Researcher: The target is large ribosomal subunit protein uL14c.

Its sequence is: MIQPQTHLNVADNSGARELMCIRILGASNRRYAYIGDIVVAVIKQAVPNTNLERSEVIRAVIVRTCKELKRSNGIIIQYDDNAAVVIDQEGNPKGTRIFCAIARELRQLNFTKIVSLAPEVL

The starting minibinder is: QPDRPSRITVRYLDEDGRLAGELVIEREPGRPKAARLRNIDPSKGRDAYREFRRLYDRVRRQQ

Here is the predicted structure of the unmutated complex.
């Protein structure tokens, strides 16, 4: 379950490698973030010589979760990590490449630019 | 972070909510992507089976 203080892998080449969730944007009564939710997070690890630095606070969208995703067609999918893509205020990815698979629900949630950059959409 | 080891599990339930198949997709650095099918019954859950089959075929083509 993704909640404040949960660590997230970064699934893009933005320069961040690891995030820690600070809070979940949206309804104030939500305890957990799911696929397509936007979180405010702090960078815990970053690649040297990039625009993003450790301790910087950014926005990210959840693209994989260890929680089972139940789809209406009888498919249940489960990833092996919690991962996010770093975005700007407009919701556009800051990176140019996405690593590994991401959830196909992101297309239905209007993250079409992110989906177009992914090598696999499951 | 590219091509980190990973495992994705996909379960396919029939119209009665019973397990009718399972696909496990594994990646390891330096090895081809592996996909394994288990307990497949194509006579159950036509729409779910069709989507599950598309996913499996897509994964196989990337090997």
């Amino acid at each position: 379950m993704i909640q404040p203080q949960t660590h997230l892998n970064v699934a893009d080449n933005s320069g961040a490698r690891e995030l820690m969730c600070i809070r979940i944007l949206g309804a104030s009564n939500r305890r957990y973030a799911y696929i397509g939710d936007i979180v405010v997070a702090v960078i815990k690890q970053a690649v040297p010589n990039t625009n993003l630095e450790r301790s910087e606070v950014i926005r990210a969208v959840i693209v994989r979760t260890c929680k089972e995703l139940k789809r209406s067609n009888g498919i249940i999918i489960q990833y092996d990590d919690n991962a996010a893509v770093v975005i700007d205020q407009e919701g556009n990815p800051k990176g140019t490449r996405i690593f590994c698979a991401i959830a196909r629900e992101l297309r239905q949630l209007n993250f079409t630019k992110i989906v177009s950059l992914a090598p696999e959409v499951l | 972070q590219p091509d980190r080891p990973s495992r994705i599990t996909v379960r396919y339930l029939d119209e009665d909510g019973r397990l009718a198949g399972e696909l496990v997709i594994e990646r390891e650095p330096g090895r081809p992507k592996a996909a394994r099918l288990r307990n497949i019954d194509p006579s159950k859950g036509r729409d779910a089976y069709r989507e599950f089959r598309r996913l499996y075929d897509r994964v196989r083509r990337q090997q």

Modeller: Every structure and outcome here comes from computed predictions of the interface, not from measurement.

Researcher: With the starting binder as the reference, what does L13E do?

Modeller: Predicted affinity is about the same. In the binder's first strand, glutamate keeps leucine's contact with target I76 and trades a backbone hydrogen bond with target G74 for a salt bridge to target K70. Gains and losses may cancel, and the reference stays.

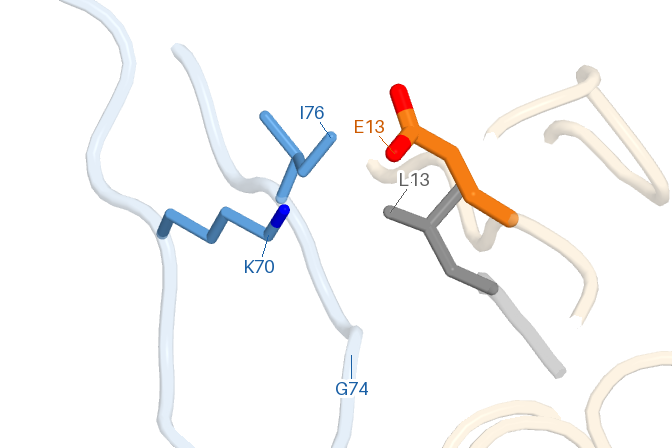
L13E, with the old side chain gray, the new one orange, and target K70, G74 and I76 blue. Here and below, any dashes link polar atoms that lie close in one sampled model; a bond that most other predictions lack is treated as absent in the text.

Researcher: What about R58E, in the binder's helix?

Modeller: It is predicted to be tolerated, without benefit. Arginine hydrogen-bonds to the backbone of target V121, whereas glutamate finds no lasting partner, suggesting that this bond is dispensable.

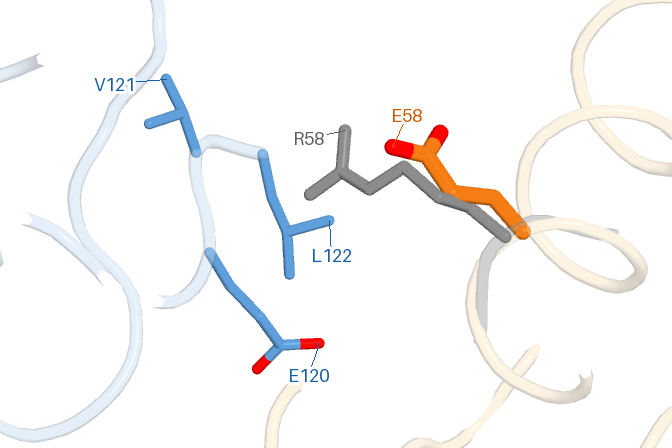
R58E beside target E120, V121 and L122.

Researcher: And L55R, in the same helix?

Modeller: That is expected to hurt. Leucine only grazes target L122. Arginine hydrogen-bonds to the target backbone at V121 and L122, but brings positive charge near target R71 and R104. Repulsion may explain why the binder moves and its R4 loses salt bridges to target D80 and D81.

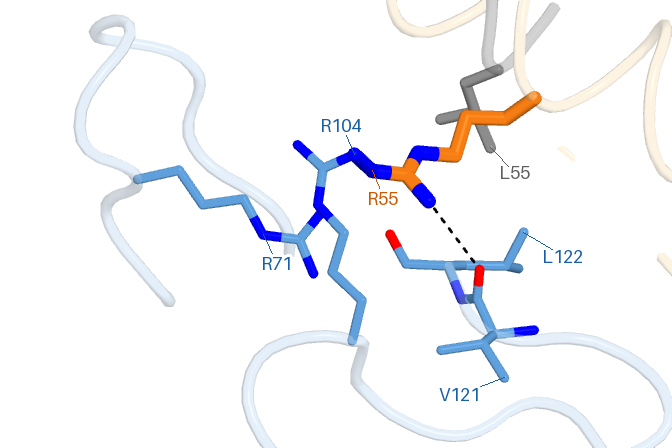
L55R with target R71, R104, V121 and L122.

Researcher: How does L13F fare?

Modeller: Predicted affinity is lower. Phenylalanine still rests against target I76, but its backbone bond moves from target G74 to I76, and binder R4 loses its salt bridges. The bulky ring may force this repositioning.

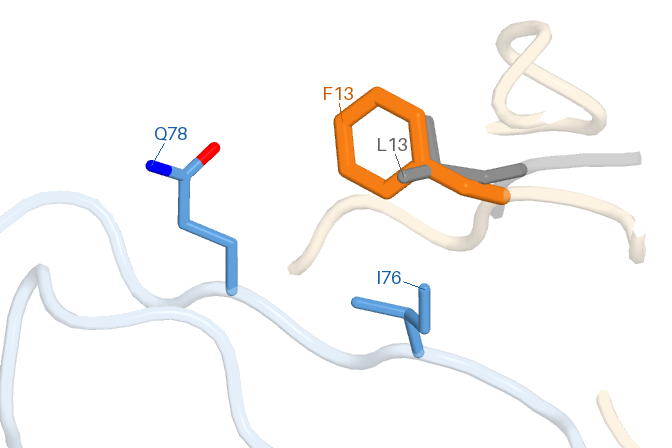
L13F near target I76 and Q78, with the old binder overlaid on the new pose.

Researcher: What happens with P2W, in the binder's opening loop?

Modeller: Predicted affinity is essentially unchanged. Proline lies against target F99, while tryptophan reaches target C100, P119 and E120. Binder D3 takes over the F99 contact, which may compensate. The mutation is not kept.

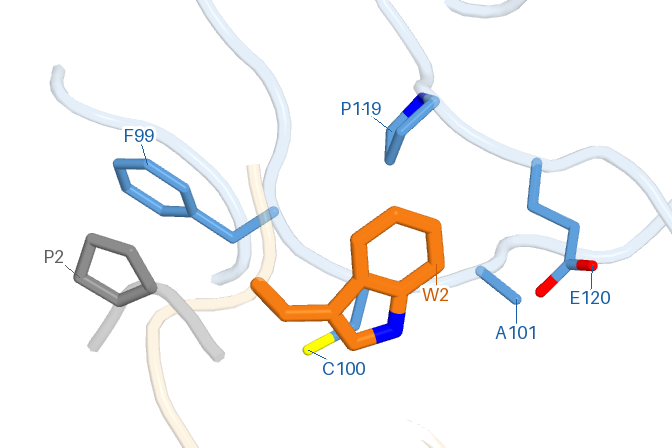
P2W among target F99, C100, A101, P119 and E120.

Researcher: And I25W, in the second strand?

Modeller: It is predicted to be severely damaging. Isoleucine only brushes target L122, and the tryptophan design cannot be placed reliably on the target, so there are no new contacts to interpret.

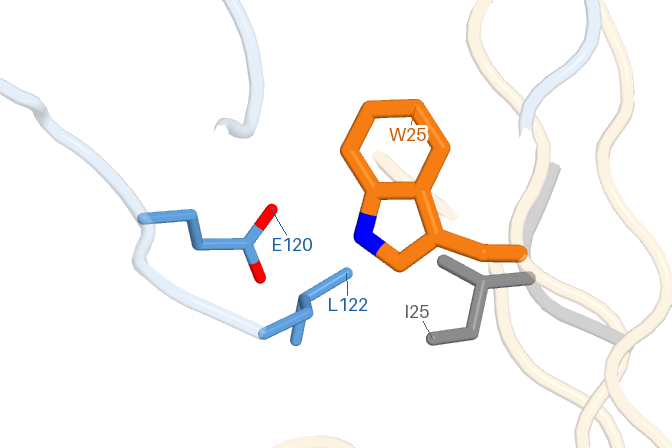
I25W laid onto the earlier design's pose, beside target E120 and L122.

Researcher: What does I25E do there?

Modeller: Predicted affinity is far lower. Glutamate puts negative charge near target E120, the binder changes position, and its R4 and R7 lose their bonds to target D80. Together, the two mutations suggest that position 25 needs a moderately sized hydrophobic side chain.

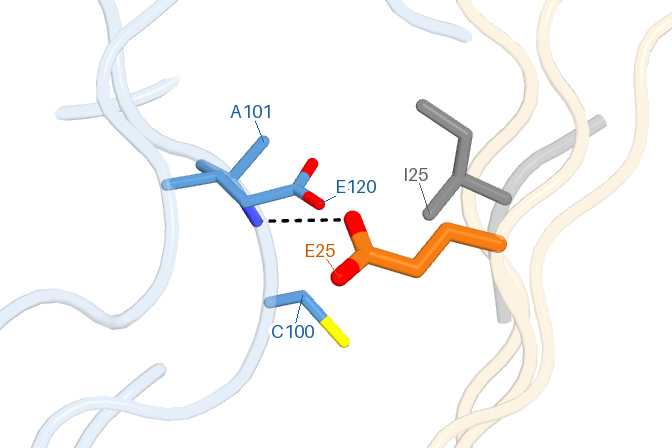
I25E near target C100, A101 and E120, with the old binder overlaid on the new pose.

Researcher: How about R4K+T9S, both in the first strand?

Modeller: The pair is expected to reduce affinity. Lysine lacks arginine's salt bridges to target D80 and D81 and only skims target R17. Binder position 9 exchanges backbone pairing with target Q78 for a bond to D80, while binder R11 now pairs with Q78. The strand appears to slip along the target, though neither mutation can be blamed alone.

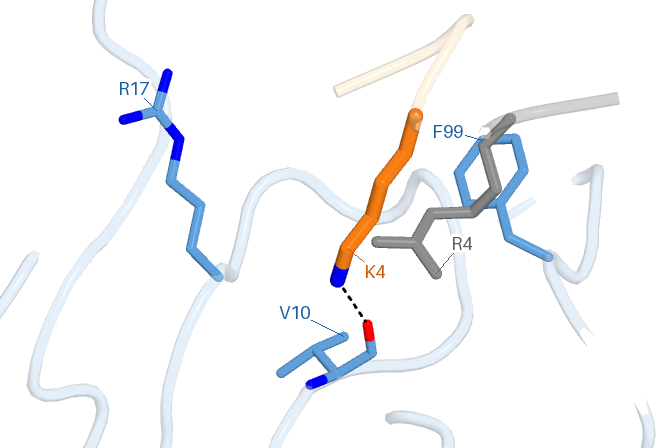
R4K near target V10, R17 and F99, with the old binder overlaid on the new pose.

Researcher: What about I8V, in that same strand?

Modeller: Predicted affinity is higher, and this design becomes the reference. Isoleucine contacts target I77, Y79 and L122. Valine keeps the latter two, and binder D3 gains contact with target F99. Valine is one carbon smaller but retains the beta branching that suits strands, so it may fit this hydrophobic patch more comfortably.

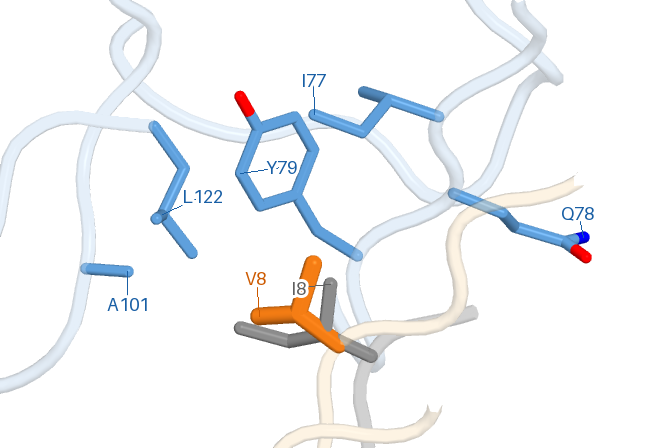
I8V among target I77, Q78, Y79, A101 and L122.

Researcher: With I8V carried forward, what does R7N do?

Modeller: It is expected to hurt badly. In the first strand, R7 pairs its backbone with target D80, whereas asparagine hardly reaches that residue. The binder moves, and its T9 pairs with D80 instead. The lost bonds involve the backbone, so they do not show why the side chain matters.

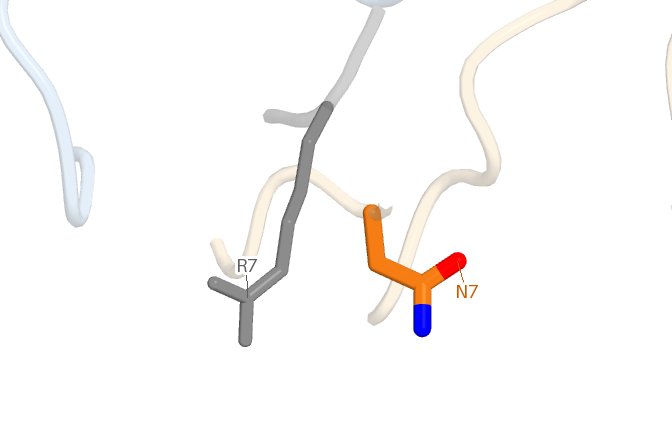
R7N, with the old binder overlaid on the new pose and no target residue close enough to draw.

Researcher: And S6N+K33N?

Modeller: Predicted affinity drops sharply. Strand position 6 still touches target C100, and loop position 33 keeps its contact with target E120 and adds a hydrogen bond. Yet the binder settles differently, and its P2 and D3 leave target F99. The two mutations' effects cannot be separated.

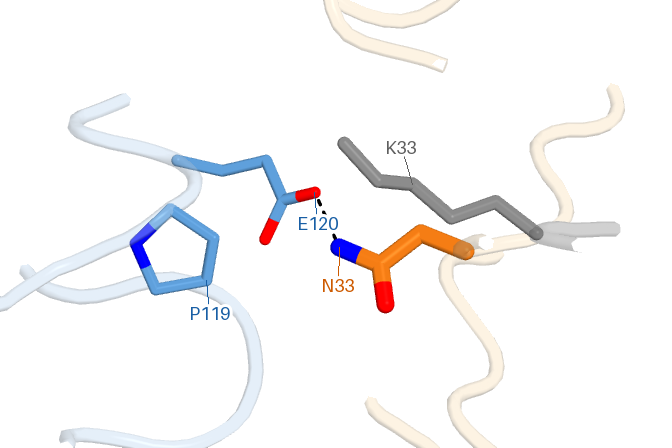
K33N beside target P119 and E120, with the old binder overlaid on the new pose.

Researcher: How does R11W compare?

Modeller: It is predicted to be damaging. Tryptophan preserves the strand's backbone pairing with target I76 and leans against that residue, but gives up arginine's salt bridge to target E68. The added nonpolar contact apparently cannot replace the charge pair.

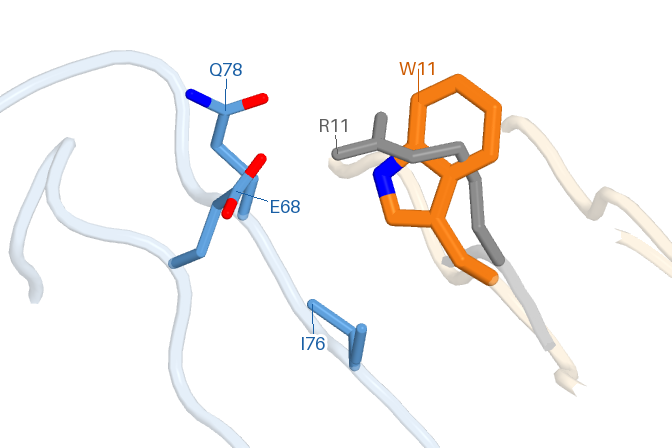
R11W with target E68, I76 and Q78.

Researcher: What about P2D?

Modeller: Predicted affinity is lower. Aspartate retains proline's contact with target F99 and adds a salt bridge to target R97, but binder D3 loses F99. Since tryptophan is tolerated in the starting design, position 2 may prefer a nonpolar surface.

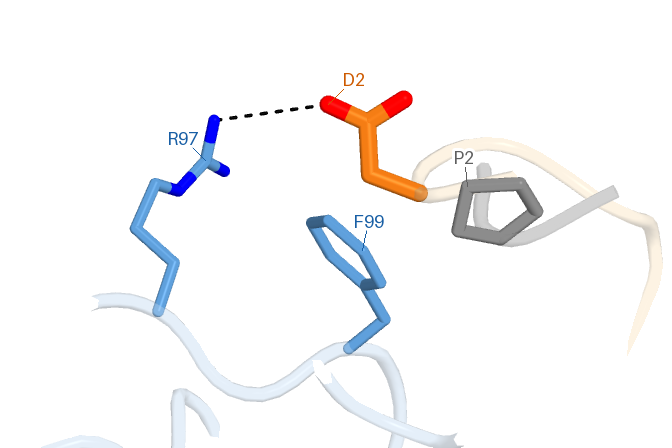
P2D near target R97 and F99, with the old binder overlaid on the new pose.

Researcher: And V10L, in the binder's first strand?

Modeller: That is expected to enhance affinity, and it joins I8V in the reference. Valine touches target I77, while the longer leucine spans both I75 and I77, probably covering this hydrophobic surface more fully. Binder A48 also gains contact with target I75, and binder R7 settles against target D80.

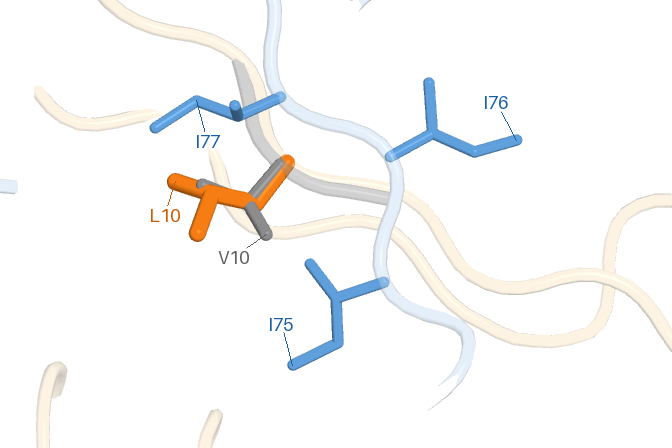
V10L beside target I75, I76 and I77.

Researcher: What does P2D+S6R do to this reference?

Modeller: The combination is expected to reduce affinity. Aspartate keeps little of proline's contact with target F99. Arginine, like serine, touches target C100, and it adds a salt bridge to target D81, but it sits near positively charged target R64. P2D is already unfavorable in the previous reference, so the effect of S6R is uncertain.

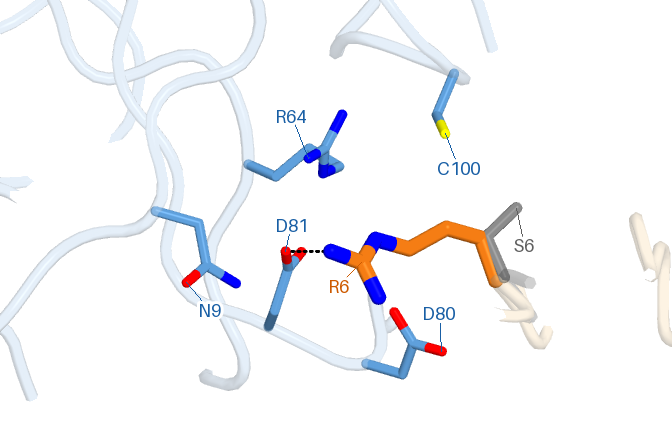
S6R among target N9, R64, D80, D81 and C100.

Researcher: How about A48G, in the helix?

Modeller: Predicted affinity falls. Alanine's methyl group rests on target I75, whereas glycine makes only faint contact with target N73 and I75. Glycine may also weaken the helix.

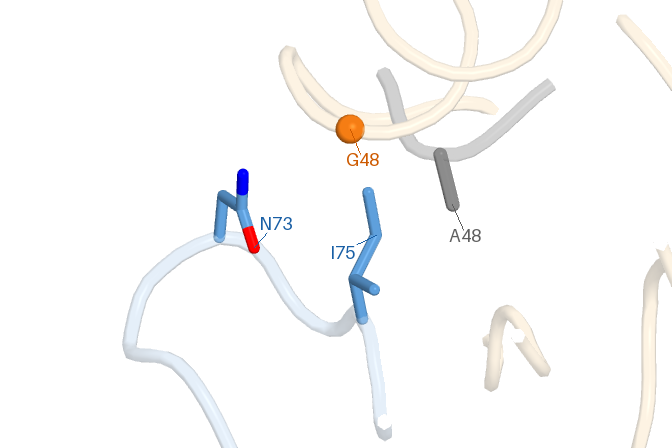
A48G beside target N73 and I75.

Researcher: And A48I?

Modeller: It is also expected to hurt. Isoleucine loses alanine's contact with target I75 and merely grazes target N73. Binder E51 comes away from I75 too. A side chain branched so near the backbone may fit poorly here.

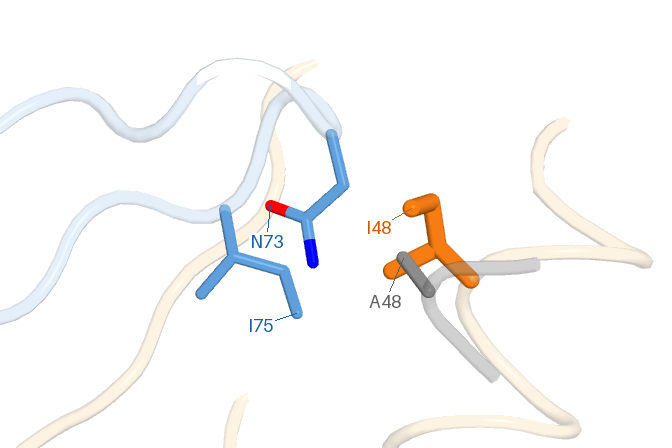
A48I beside target N73 and I75.

Researcher: What happens with R11G+F52S?

Modeller: Predicted affinity is far lower. Glycine keeps the backbone bond to target I76 but cannot form the salt bridge to target E68. In the helix, serine loses phenylalanine's contact with target I75, and binder A48 loses that contact as well. Both the charged and the hydrophobic losses plausibly contribute, in unknown shares.

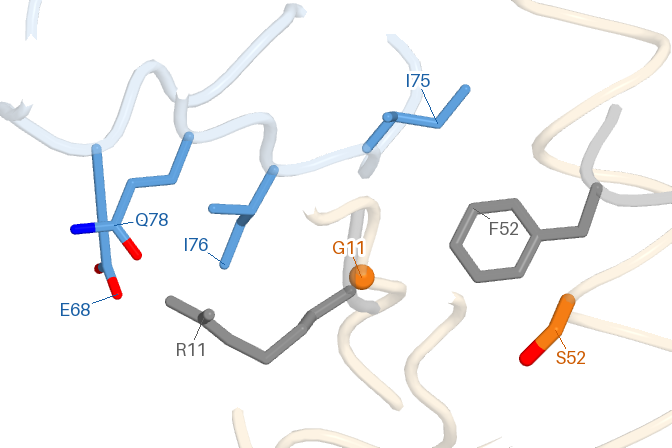
R11G+F52S with target E68, I75, I76 and Q78.

Researcher: How does K33P+A48Q fare?

Modeller: It is predicted to be advantageous and becomes the reference. Proline gives up the loop lysine's salt bridge to target E120, but binder R27 forms one instead. Glutamine keeps alanine's contact with target I75 and adds a hydrogen bond to the backbone of target N73. Its flexible stem and polar tip may suit the edge of this hydrophobic patch, though neither mutation can be credited alone.

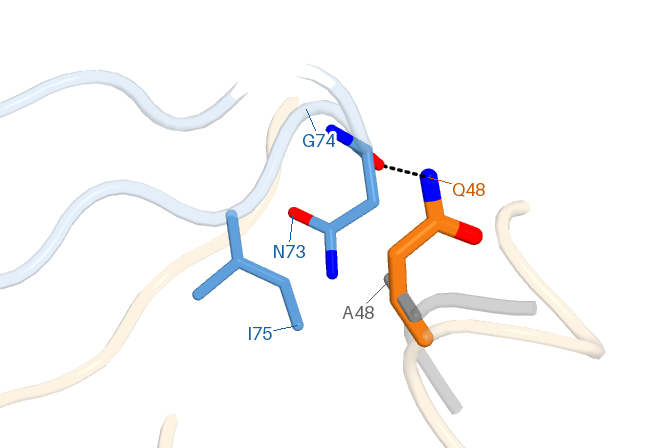
A48Q with target N73, G74 and I75.

Researcher: Which design is best overall?

Modeller: I8V+V10L+K33P+A48Q, which has a confidently modelled interface and much higher predicted affinity than the start.

Its sequence is: QPDRPSRVTLRYLDEDGRLAGELVIEREPGRPPAARLRNIDPSKGRDQYREFRRLYDRVRRQQ

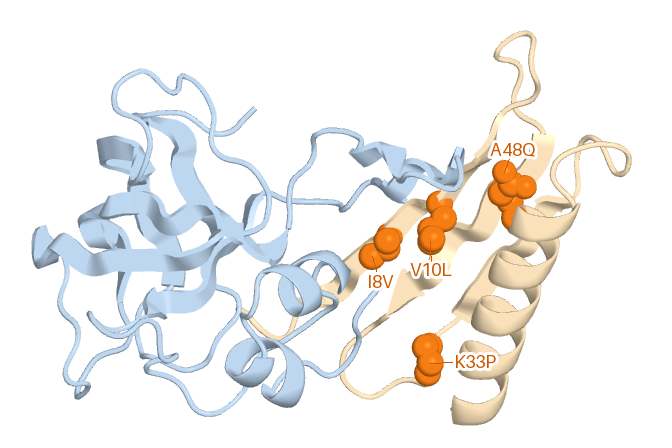
The whole final complex, with the target pale blue, the binder pale orange and the side chains that differ from the start as orange spheres.

Researcher: What does this target want from a binder?

Modeller: The predictions favor a strand whose backbone pairs with target D80, Q78 and I76 through binder positions 7, 9 and 11. Its hydrophobic side chains need the appropriate size: valine at 8 against target I77, Y79 and L122, and leucine at 10 across target I75 and I77. Arginine is favored at 7, at 11 opposite target E68, and probably at 4 opposite target D80 and D81.

Around that strand, they favor a nonpolar residue at binder position 2, isoleucine at 25 beside target L122, and a helix that covers target I75. The best design does this with Q48 and F52, although the evidence for each comes from paired mutations.

They disfavor phenylalanine at binder position 13, tryptophan or glutamate at 25, glycine or isoleucine at 48, and arginine at 55 near the target's own arginines. A new salt bridge is no guarantee of improvement, and every design that shifts the binder's placement has lower predicted affinity.